# Side-chain substitutions in a nanobody against a SiaC family protein

The target was a SiaC family regulatory phosphoprotein domain-containing protein from Bacteroidota.

Target sequence: MDILNISGTEDTPSVTLDKSKGVFEISGRSLPEDAAGFFKPVLSWIEAYKDQSNPATNLQVKLEYFNTASSKLILDILTKFEKIQGAKIIWYHFSDDEDMKEAGQEFSELVEIPFEFKSM

Starting nanobody, numbered sequentially: EVQLLESGGGEVQPGGSLRLSCAASGFTLSKYSMHWYRQAPGKQREWVSTITRGGSTNYAESVKGRFTISRDNAKNTLYLQMSSLRAEDTAVYYCARSSIVLPGYLVWGQGTLVTVKP

Modelled complex:
């Protein structure tokens, strides 16, 4: 299946979804003007991936910031990963960013998928 | 696992007092806005009181001056001190936690019944 590469900007995250290399990463800042439009190709890629998923899938979430509109789409992404056998979320936060760590903890309460927390 | 467990409900005479407790587990209570709600039989659930992360308190008009919300961070427990109770205060009382990631979403406890006998 095709690789999804979205280059990040100051206000939109970088996304790399590569089945063959086993790289699943979202990073940067998420304040898109149209969050639904920005994340639509990401959600579509994951939907196609679930039917041919790798034995292990580790989604690396390296967000420095996200707004409320992005929060809803992040939950949609995580909900799709619930359906993927062997999926795990690696949630990154700066060591001094308690708010980002707590956001990750709350997302882990809202979905049934293992989380691992790392500082960056 | 996040849990909110209310206790301290019971029967009381008009003018009496009760203290409700809400024991929180799976999260640090002081990092969230916490609330009390109540639901009388056949009525919609209504907001009673809030304590914010910073410790500010607010009350529904119907309970101002009679109810006090507080917390004990060392015990990870939320309280509602109720005094001058009236028959209209009869309800199931619920502890609730705000969401950081989904504004407006609440995590609920199971509730504790308060009955003020006529």
């Amino acid at each position: 299946m095709d690789i999804l590469n979205i280059s990040g900007t100051e206000d939109t995250p970088s996304v790399t979804l590569d089945k063959s290399k086993g790289v699943f990463e979202i990073s940067g800042r998420s304040l898109p003007e149209d969050a639904a439009g920005f994340f639509k190709p990401v959600l579509s890629w994951i939907e196609a991936y679930k039917d041919q998923s790798n034995p292990a899938t580790n989604l690396q979430v390296k967000l420095e910031y996200f707004n409320t509109a992005s929060s809803k789409l992040i939950l949609d992404i995580l909900t799709k990963f619930e359906k993927i056998q062997g999926a795990k979320i690696i949630w990154y936060h700066f060591s001094d960013d308690e708010d980002m760590k707590e956001a990750g903890q709350e997302f882990s309460e809202l979905v049934e998928i293992p989380f691992e927390f790392k500082s960056m | 696992e996040v849990q909110l467990l209310e206790s301290g409900g019971g029967e009381v005479q008009p003018g009496g007092s009760l203290r409700l407790s809400c024991a929180a587990s799976g999260f640090t209570l002081s990092k969230y806005s916490m609330h009390w709600y109540r639901q009388a039989p056949g009525k919609q659930r209504e907001w009673v009181s809030t304590i914010t992360r910073g410790g500010s308190t607010n009350y529904a008009e119907s309970v101002k001056g009679r109810f006090t919300i507080s917390r004990d961070n060392a015990k990870n427990t939320l309280y509602l001190q109720m005094s001058s109770l009236r028959a209209e205060d009869t309800a199931v009382y619920y502890c609730a936690r705000s969401s950081i990631v989904l504004p407006g979403y609440l995590v609920w406890g199971q509730g504790t019944l308060v009955t003020v006998k006529p």

All structures and effects on binding described here came from computational prediction, not from experiments.

## CDR3 and its CDR1 neighbours

Round 1 made I100→V/V101→K in the binder's CDR3. Both original residues hydrogen-bonded through their backbones to target E106, and V101 also bonded to target S71 and nestled against A103, E106 and F107. The model suggested that the pair lowered affinity. No reliable binding pose emerged, plausibly because lysine put a charge into a largely hydrophobic spot. The starting design remained the baseline.

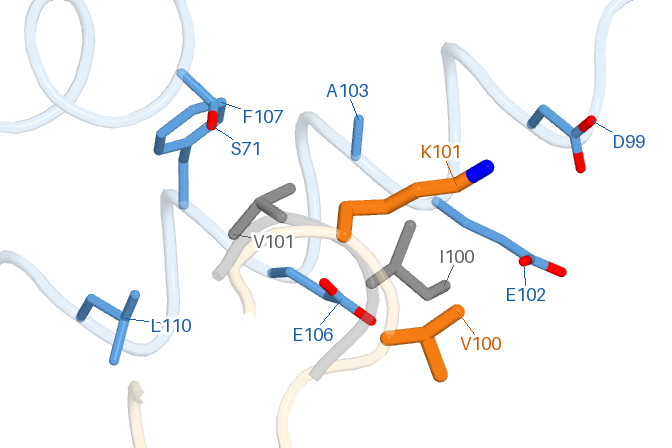
I100→V/V101→K, with old side chains gray, new ones orange, and target S71, D99, E102, A103, E106, F107 and L110 blue. Each close-up shows one of several predicted models, with close polar atoms joined by dashes; the text counts only contacts that most of the models share.

Round 2 tried G26→S/R97→N. Binder G26 had no consistent partner, while R97 formed salt bridges with target E106 and E109. Edited this way, the binder was predicted to bind less strongly. It could not be placed with confidence, and the lost charge pairing seemed the likelier cause.

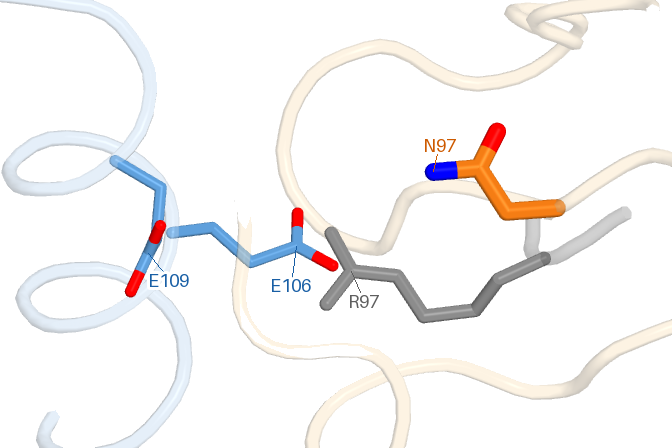
R97→N beside target E106 and E109.

Round 3, Y32→T/R97→N, replaced the same arginine along with a CDR1 tyrosine that only grazed target E102 and E106. Binding dropped, per the model. The pose was again uncertain. Two losses sharing R97→N cast suspicion on that substitution, though neither isolated it.

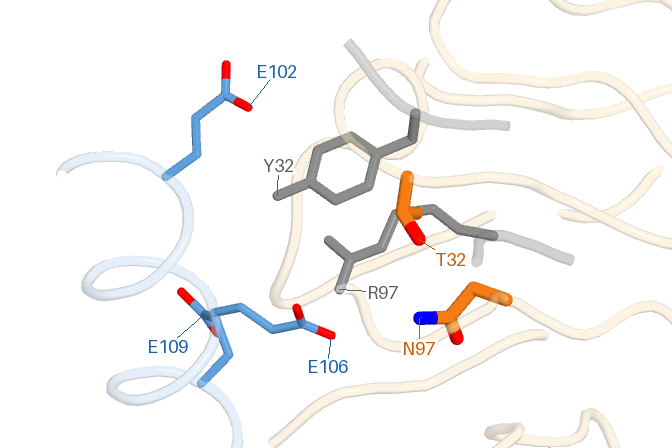
Y32→T/R97→N near target E102, E106 and E109.

Round 4 made R97→W/L102→R, changing the salt-bridging arginine and a leucine that rested against target L75 and L110. Introducing the pair lowered predicted binding. There was no dependable complex to inspect, but both changes looked mismatched: an uncharged ring facing glutamates, and a charge facing leucines.

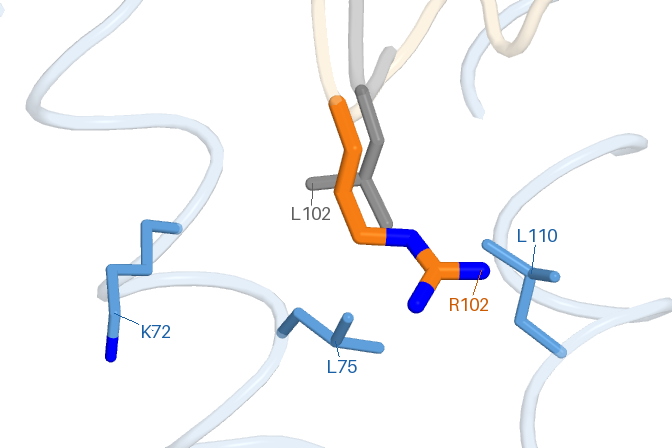
L102→R beside target K72, L75 and L110.

## CDR1 and the acidic patch

Round 5 tried K31→R/L102→M. Binder K31 had formed salt bridges with target E98 and E102, and L102 lay on the two target leucines. The model suggested that affinity stayed about where it was, so the baseline was kept. R31 lay against both glutamates and bridged to E102, M102 preserved the leucine contacts, and binder Y32 and I100 settled against target E106. Both substitutions apparently conserved the relevant chemistry.

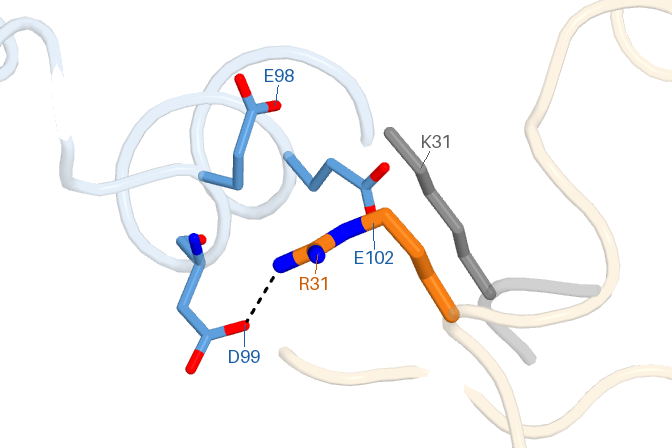
K31→R with target E98, D99 and E102.

Round 6 changed the same glutamate-binding lysine and leucine-facing residue with K31→D/L102→Y. This version was expected to bind less strongly. No convincing pose was found. Aspartate was probably repelled by the acidic patch, although the bulkier tyrosine may have contributed.

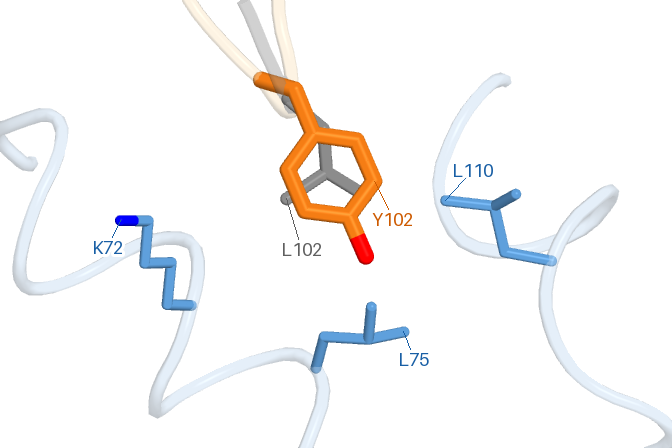
L102→Y near target K72, L75 and L110.

Round 7 combined K31→R/I100→N, replacing the lysine paired with target E98 and E102 and the isoleucine whose backbone bonded to target E106. Binding rose sharply, per the model, and this became the baseline. R31 lay along target E98 and E102 and formed salt bridges with D99 and E102. N100 kept the backbone bond, and binder Y32 gained contact with target E106.

Arginine's broad charged head may suit clustered carboxylates. However, R31 had brought no net gain alongside M102, so either N100 mattered here or methionine had masked a benefit. The contacts did not settle which.

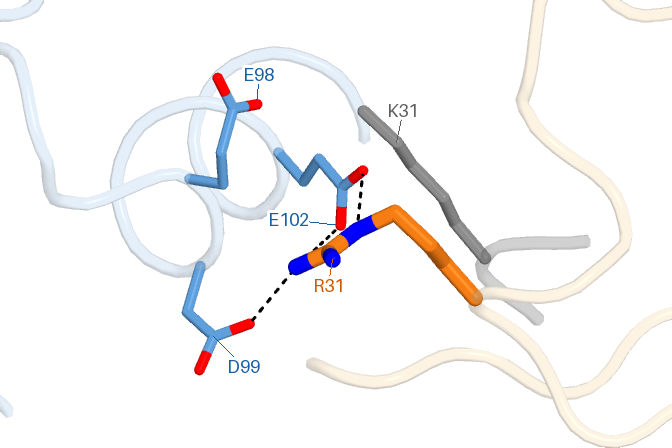
K31→R among target E98, D99 and E102.

## Along the helix carrying target E106 and L110

Round 8 made Y32→D/Y105→F on the baseline carrying R31 and N100. Binder Y32 had leaned on target E106, and Y105 on target L110. Introducing these substitutions greatly lowered predicted binding. The model found no trustworthy pose. Placing an acid beside target E106 seemed more disruptive than removing a hydroxyl, but the two were not separated.

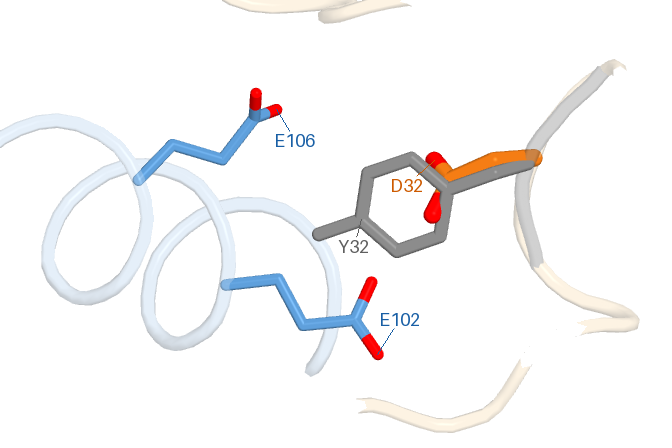
Y32→D overlaid on the earlier design's pose, with target E102 and E106.

Round 9 tried S99→F/N100→P. Both original residues hydrogen-bonded to target E106, N100 through its backbone. The model suggested that affinity ended up far lower. F99 touched target E106 and L110, while P100 touched E106 without the hydrogen bond. Binder Y32 and V101 gained bonds to that glutamate, but R97 lost its bridge to it and Y105 left target L110. Proline lacks a backbone NH and restricts loop shape, which may explain the loss.

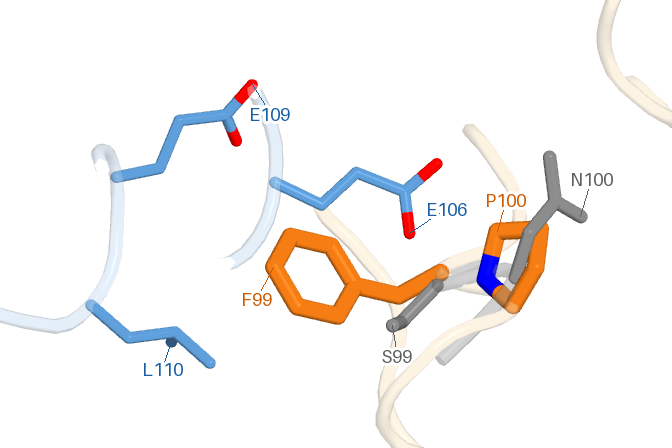
S99→F/N100→P against target E106, E109 and L110.

Round 10 made R53→K/L102→Y. Binder R53, in CDR2, had formed a salt bridge with target D99, while L102 spanned target L75 and L110. With these changes, the binder was predicted to bind less strongly. K53 had no lasting contact, and Y102 kept only L75. Lysine may have lacked the reach, and the rigid ring may have fitted the leucines less well.

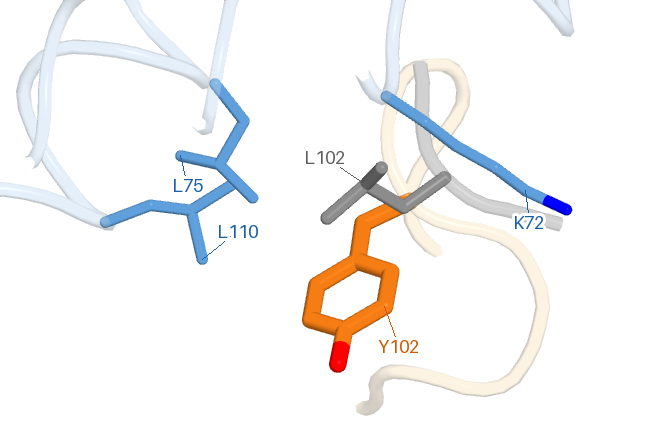
L102→Y with target K72, L75 and L110.

Round 11, Y32→K/S99→Y, replaced two partners of target E106: a tyrosine resting against it and a serine hydrogen-bonded to it. Binding rose, per the model, and both substitutions joined the baseline. K32 formed a salt bridge with E106, while Y99 covered target E106, E109 and L110 and hydrogen-bonded to E109. Binder V101 also reached target F66. In exchange, R97 lost target E106, L102 lost L110 and P103 lost T68.

The changes may have been complementary, with lysine taking over the charge pairing while tyrosine covered more of the helix.

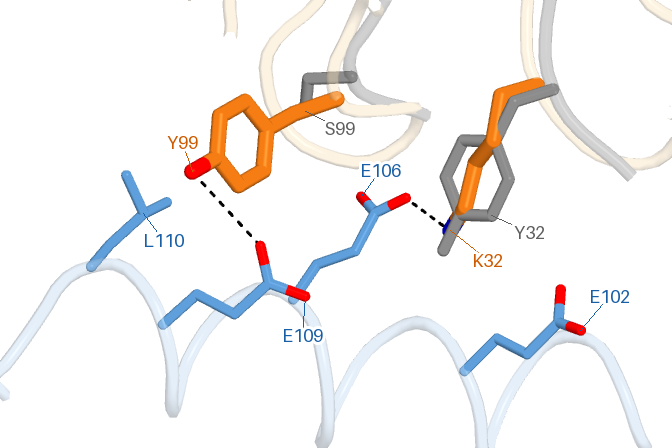
Y32→K/S99→Y with target E102, E106, E109 and L110.

Round 12 tried R53→Y/Y99→L, altering the arginine paired with target D99 and the newly installed tyrosine on the helix. Introducing the pair cut predicted binding steeply. Y53 found no steady partner, and L99 touched target E106 and L110 but no longer E109. Binder K32 gained a bridge to target E102, apparently too little to replace the lost polar interactions.

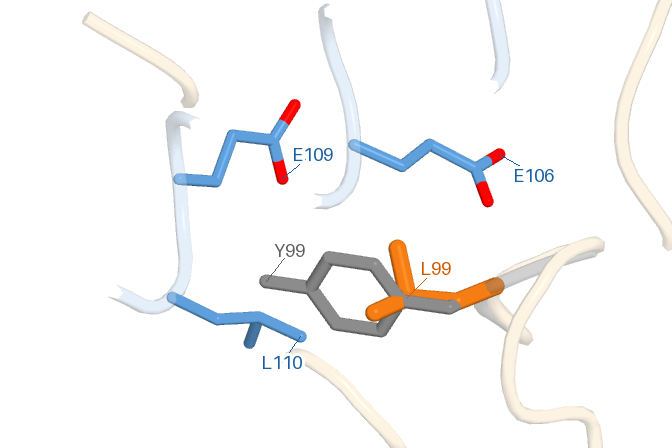
Y99→L beside target E106, E109 and L110.

Round 13 made R97→K/Y99→K. Both original residues engaged target E109, R97 by a salt bridge and Y99 by a hydrogen bond and packing. The model suggested much lower affinity and gave no reliable pose. Positive charge alone seemed insufficient here, with side-chain reach and shape probably mattering too.

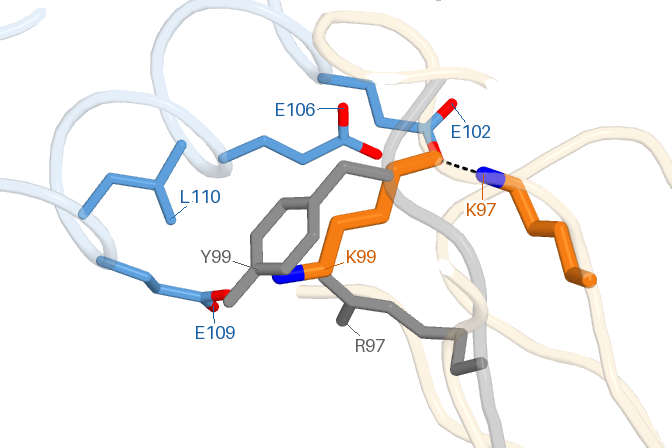
R97→K/Y99→K near target E102, E106, E109 and L110.

## The salt bridges at either end of the site

Round 14 tried R31→H/R97→H. Binder R31 had bridged target D99 and E102, and R97 had bridged target E109. So edited, the binder was expected to bind far less strongly. H31 only brushed E102, H97 had no stable contact, and binder L102 left target L75. New bridges formed from K32 to target E109 and from R53 to target E102. Histidine, shorter and mostly neutral, was probably a poor stand-in for arginine.

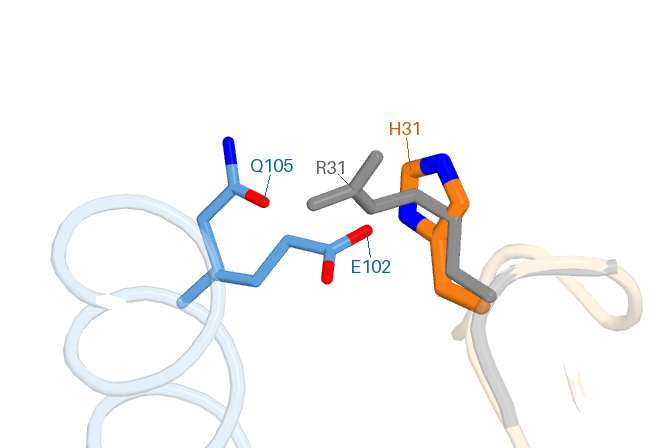
R31→H with target E102 and Q105, the old binder overlaid on the new pose.

Round 15 replaced the same two salt-bridging arginines through R31→K/R97→Y. Binding dropped heavily, per the model. K31 scarcely reached target E102, and Y97 only skimmed target E109. Binder K32 and R53 made the same new bridges as in round 14, which again seemed unable to compensate.

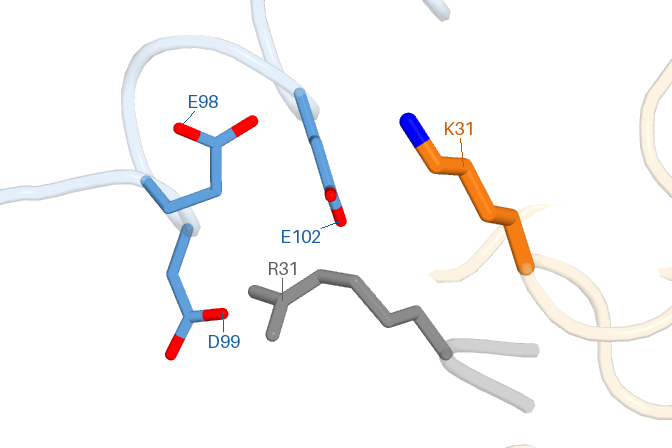
R31→K near target E98, D99 and E102.

Round 16 made R31→N/Y99→R, changing the arginine on the acidic patch and the ring covering target E106, E109 and L110. Introducing both greatly reduced computed binding. N31 hydrogen-bonded to target E102, while R99 touched E106 and L110 and bridged to E109. Binder K32 gained a bridge to target E102, but R53 lost D99. Leaving that aspartate without either arginine was a plausible cause.

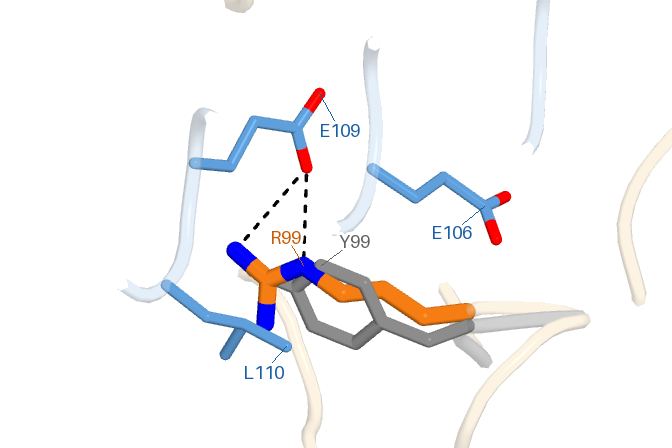
Y99→R against target E106, E109 and L110.

## The CDR3 tip and its surroundings

Round 17 tried N100→K/V101→E. Both original backbones bonded to target E106, and V101 also bonded to target S71 and sat among F66, A103 and F107. The model suggested that affinity fell a long way. No pose was credible. As with lysine in round 1, burying a charge at binder position 101 was the likely problem, though position 100 changed both times.

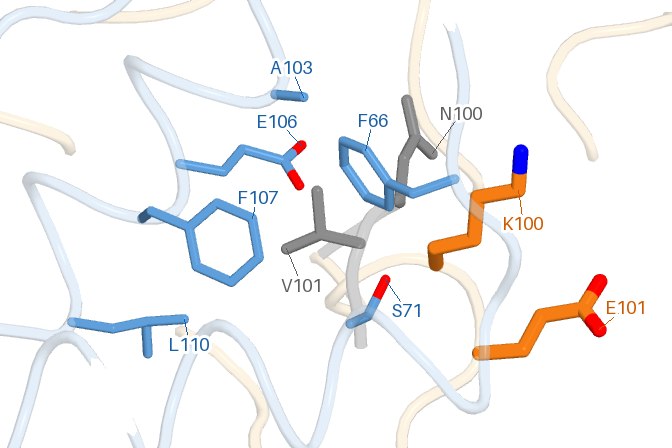
N100→K/V101→E overlaid on the earlier design's pose, with target F66, S71, A103, E106, F107 and L110.

Round 18, R31→K/K32→Y, restored the original CDR1, replacing residues that bridged target D99, E102 and E106. This binder was predicted to bind less strongly than the baseline. K31 held only E102, while Y32 touched and hydrogen-bonded to E106. Reduced charge pairing probably explained the decline. It was milder than in round 15, which also carried K31, hinting again that R97 mattered.

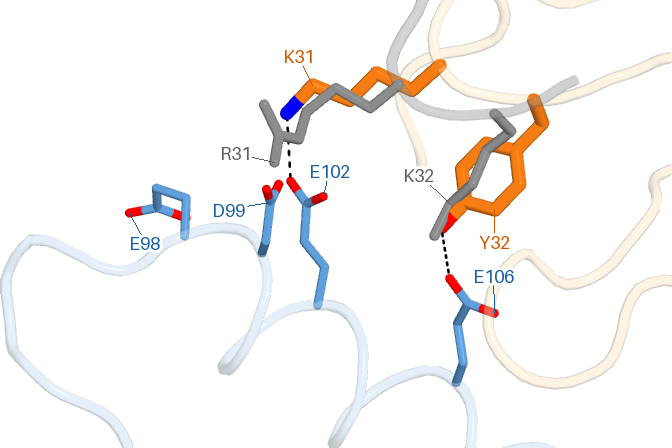
R31→K/K32→Y with target E98, D99, E102 and E106.

Round 19 made S98→N/Y105→P. Binder S98 had only glancing contact with target E106, whereas Y105 lay on target L75 and L110. Binding fell sharply, per the model. N98 remained peripheral and P105 had no steady partner. Binder V101 lost target F66 and L102 lost S71 and K72, although K32 gained target E102 and P103 regained T68. Proline probably both removed hydrophobic cover and distorted the loop.

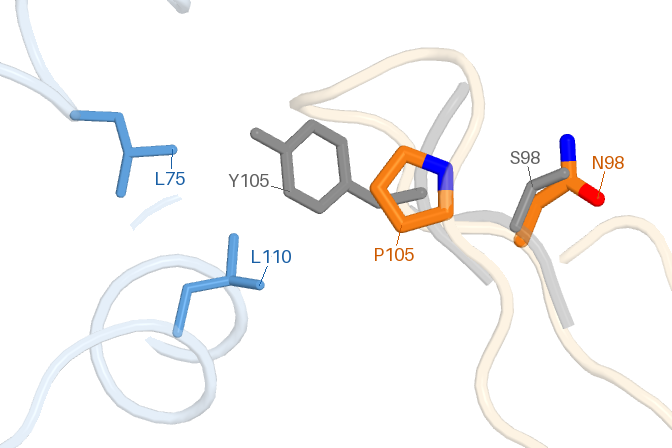
S98→N/Y105→P with target L75 and L110.

## The interface as a whole

The best design was the round 11 baseline, carrying K31→R/Y32→K/S99→Y/I100→N. It was predicted to bind far better than the start, and its interface was modelled with confidence.

Final sequence: EVQLLESGGGEVQPGGSLRLSCAASGFTLSRKSMHWYRQAPGKQREWVSTITRGGSTNYAESVKGRFTISRDNAKNTLYLQMSSLRAEDTAVYYCARSYNVLPGYLVWGQGTLVTVKP

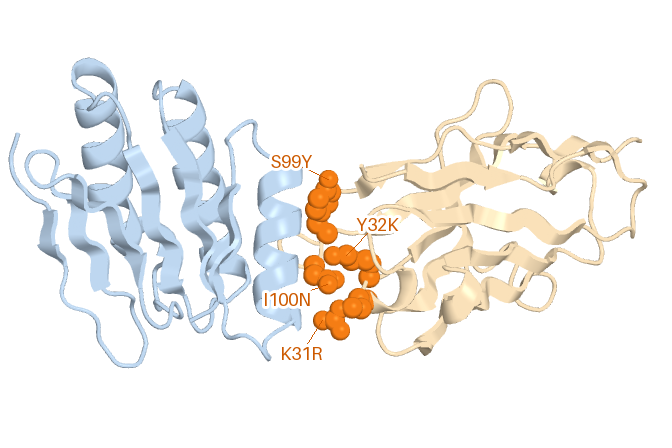
The final complex, with the target pale blue, the binder pale orange and the side chains from K31→R/Y32→K/S99→Y/I100→N as orange spheres.

The predictions favored a binder that met the target's acidic helix with well-placed positive charges. That meant arginine at binder position 31 for target D99 and E102, arginine at 53 for D99, lysine at 32 for E106, and arginine at 97 for E109. Tyrosine at binder position 99 added both packing and a hydrogen bond to target E109.

At the CDR3 tip, they favored asparagine at 100 with its backbone free to bond to target E106, and a small hydrophobic valine at 101 among target F66, A103 and F107. Binder L102 and Y105 together covered the target's L75 and L110.

The predictions disfavored designs with acids at binder positions 31 or 32, charges at 101, arginine or tyrosine at 102, proline at 100 or 105, or replacements for the three interface arginines, even by lysine. Because substitutions always came in pairs, each single-position preference remained an inference.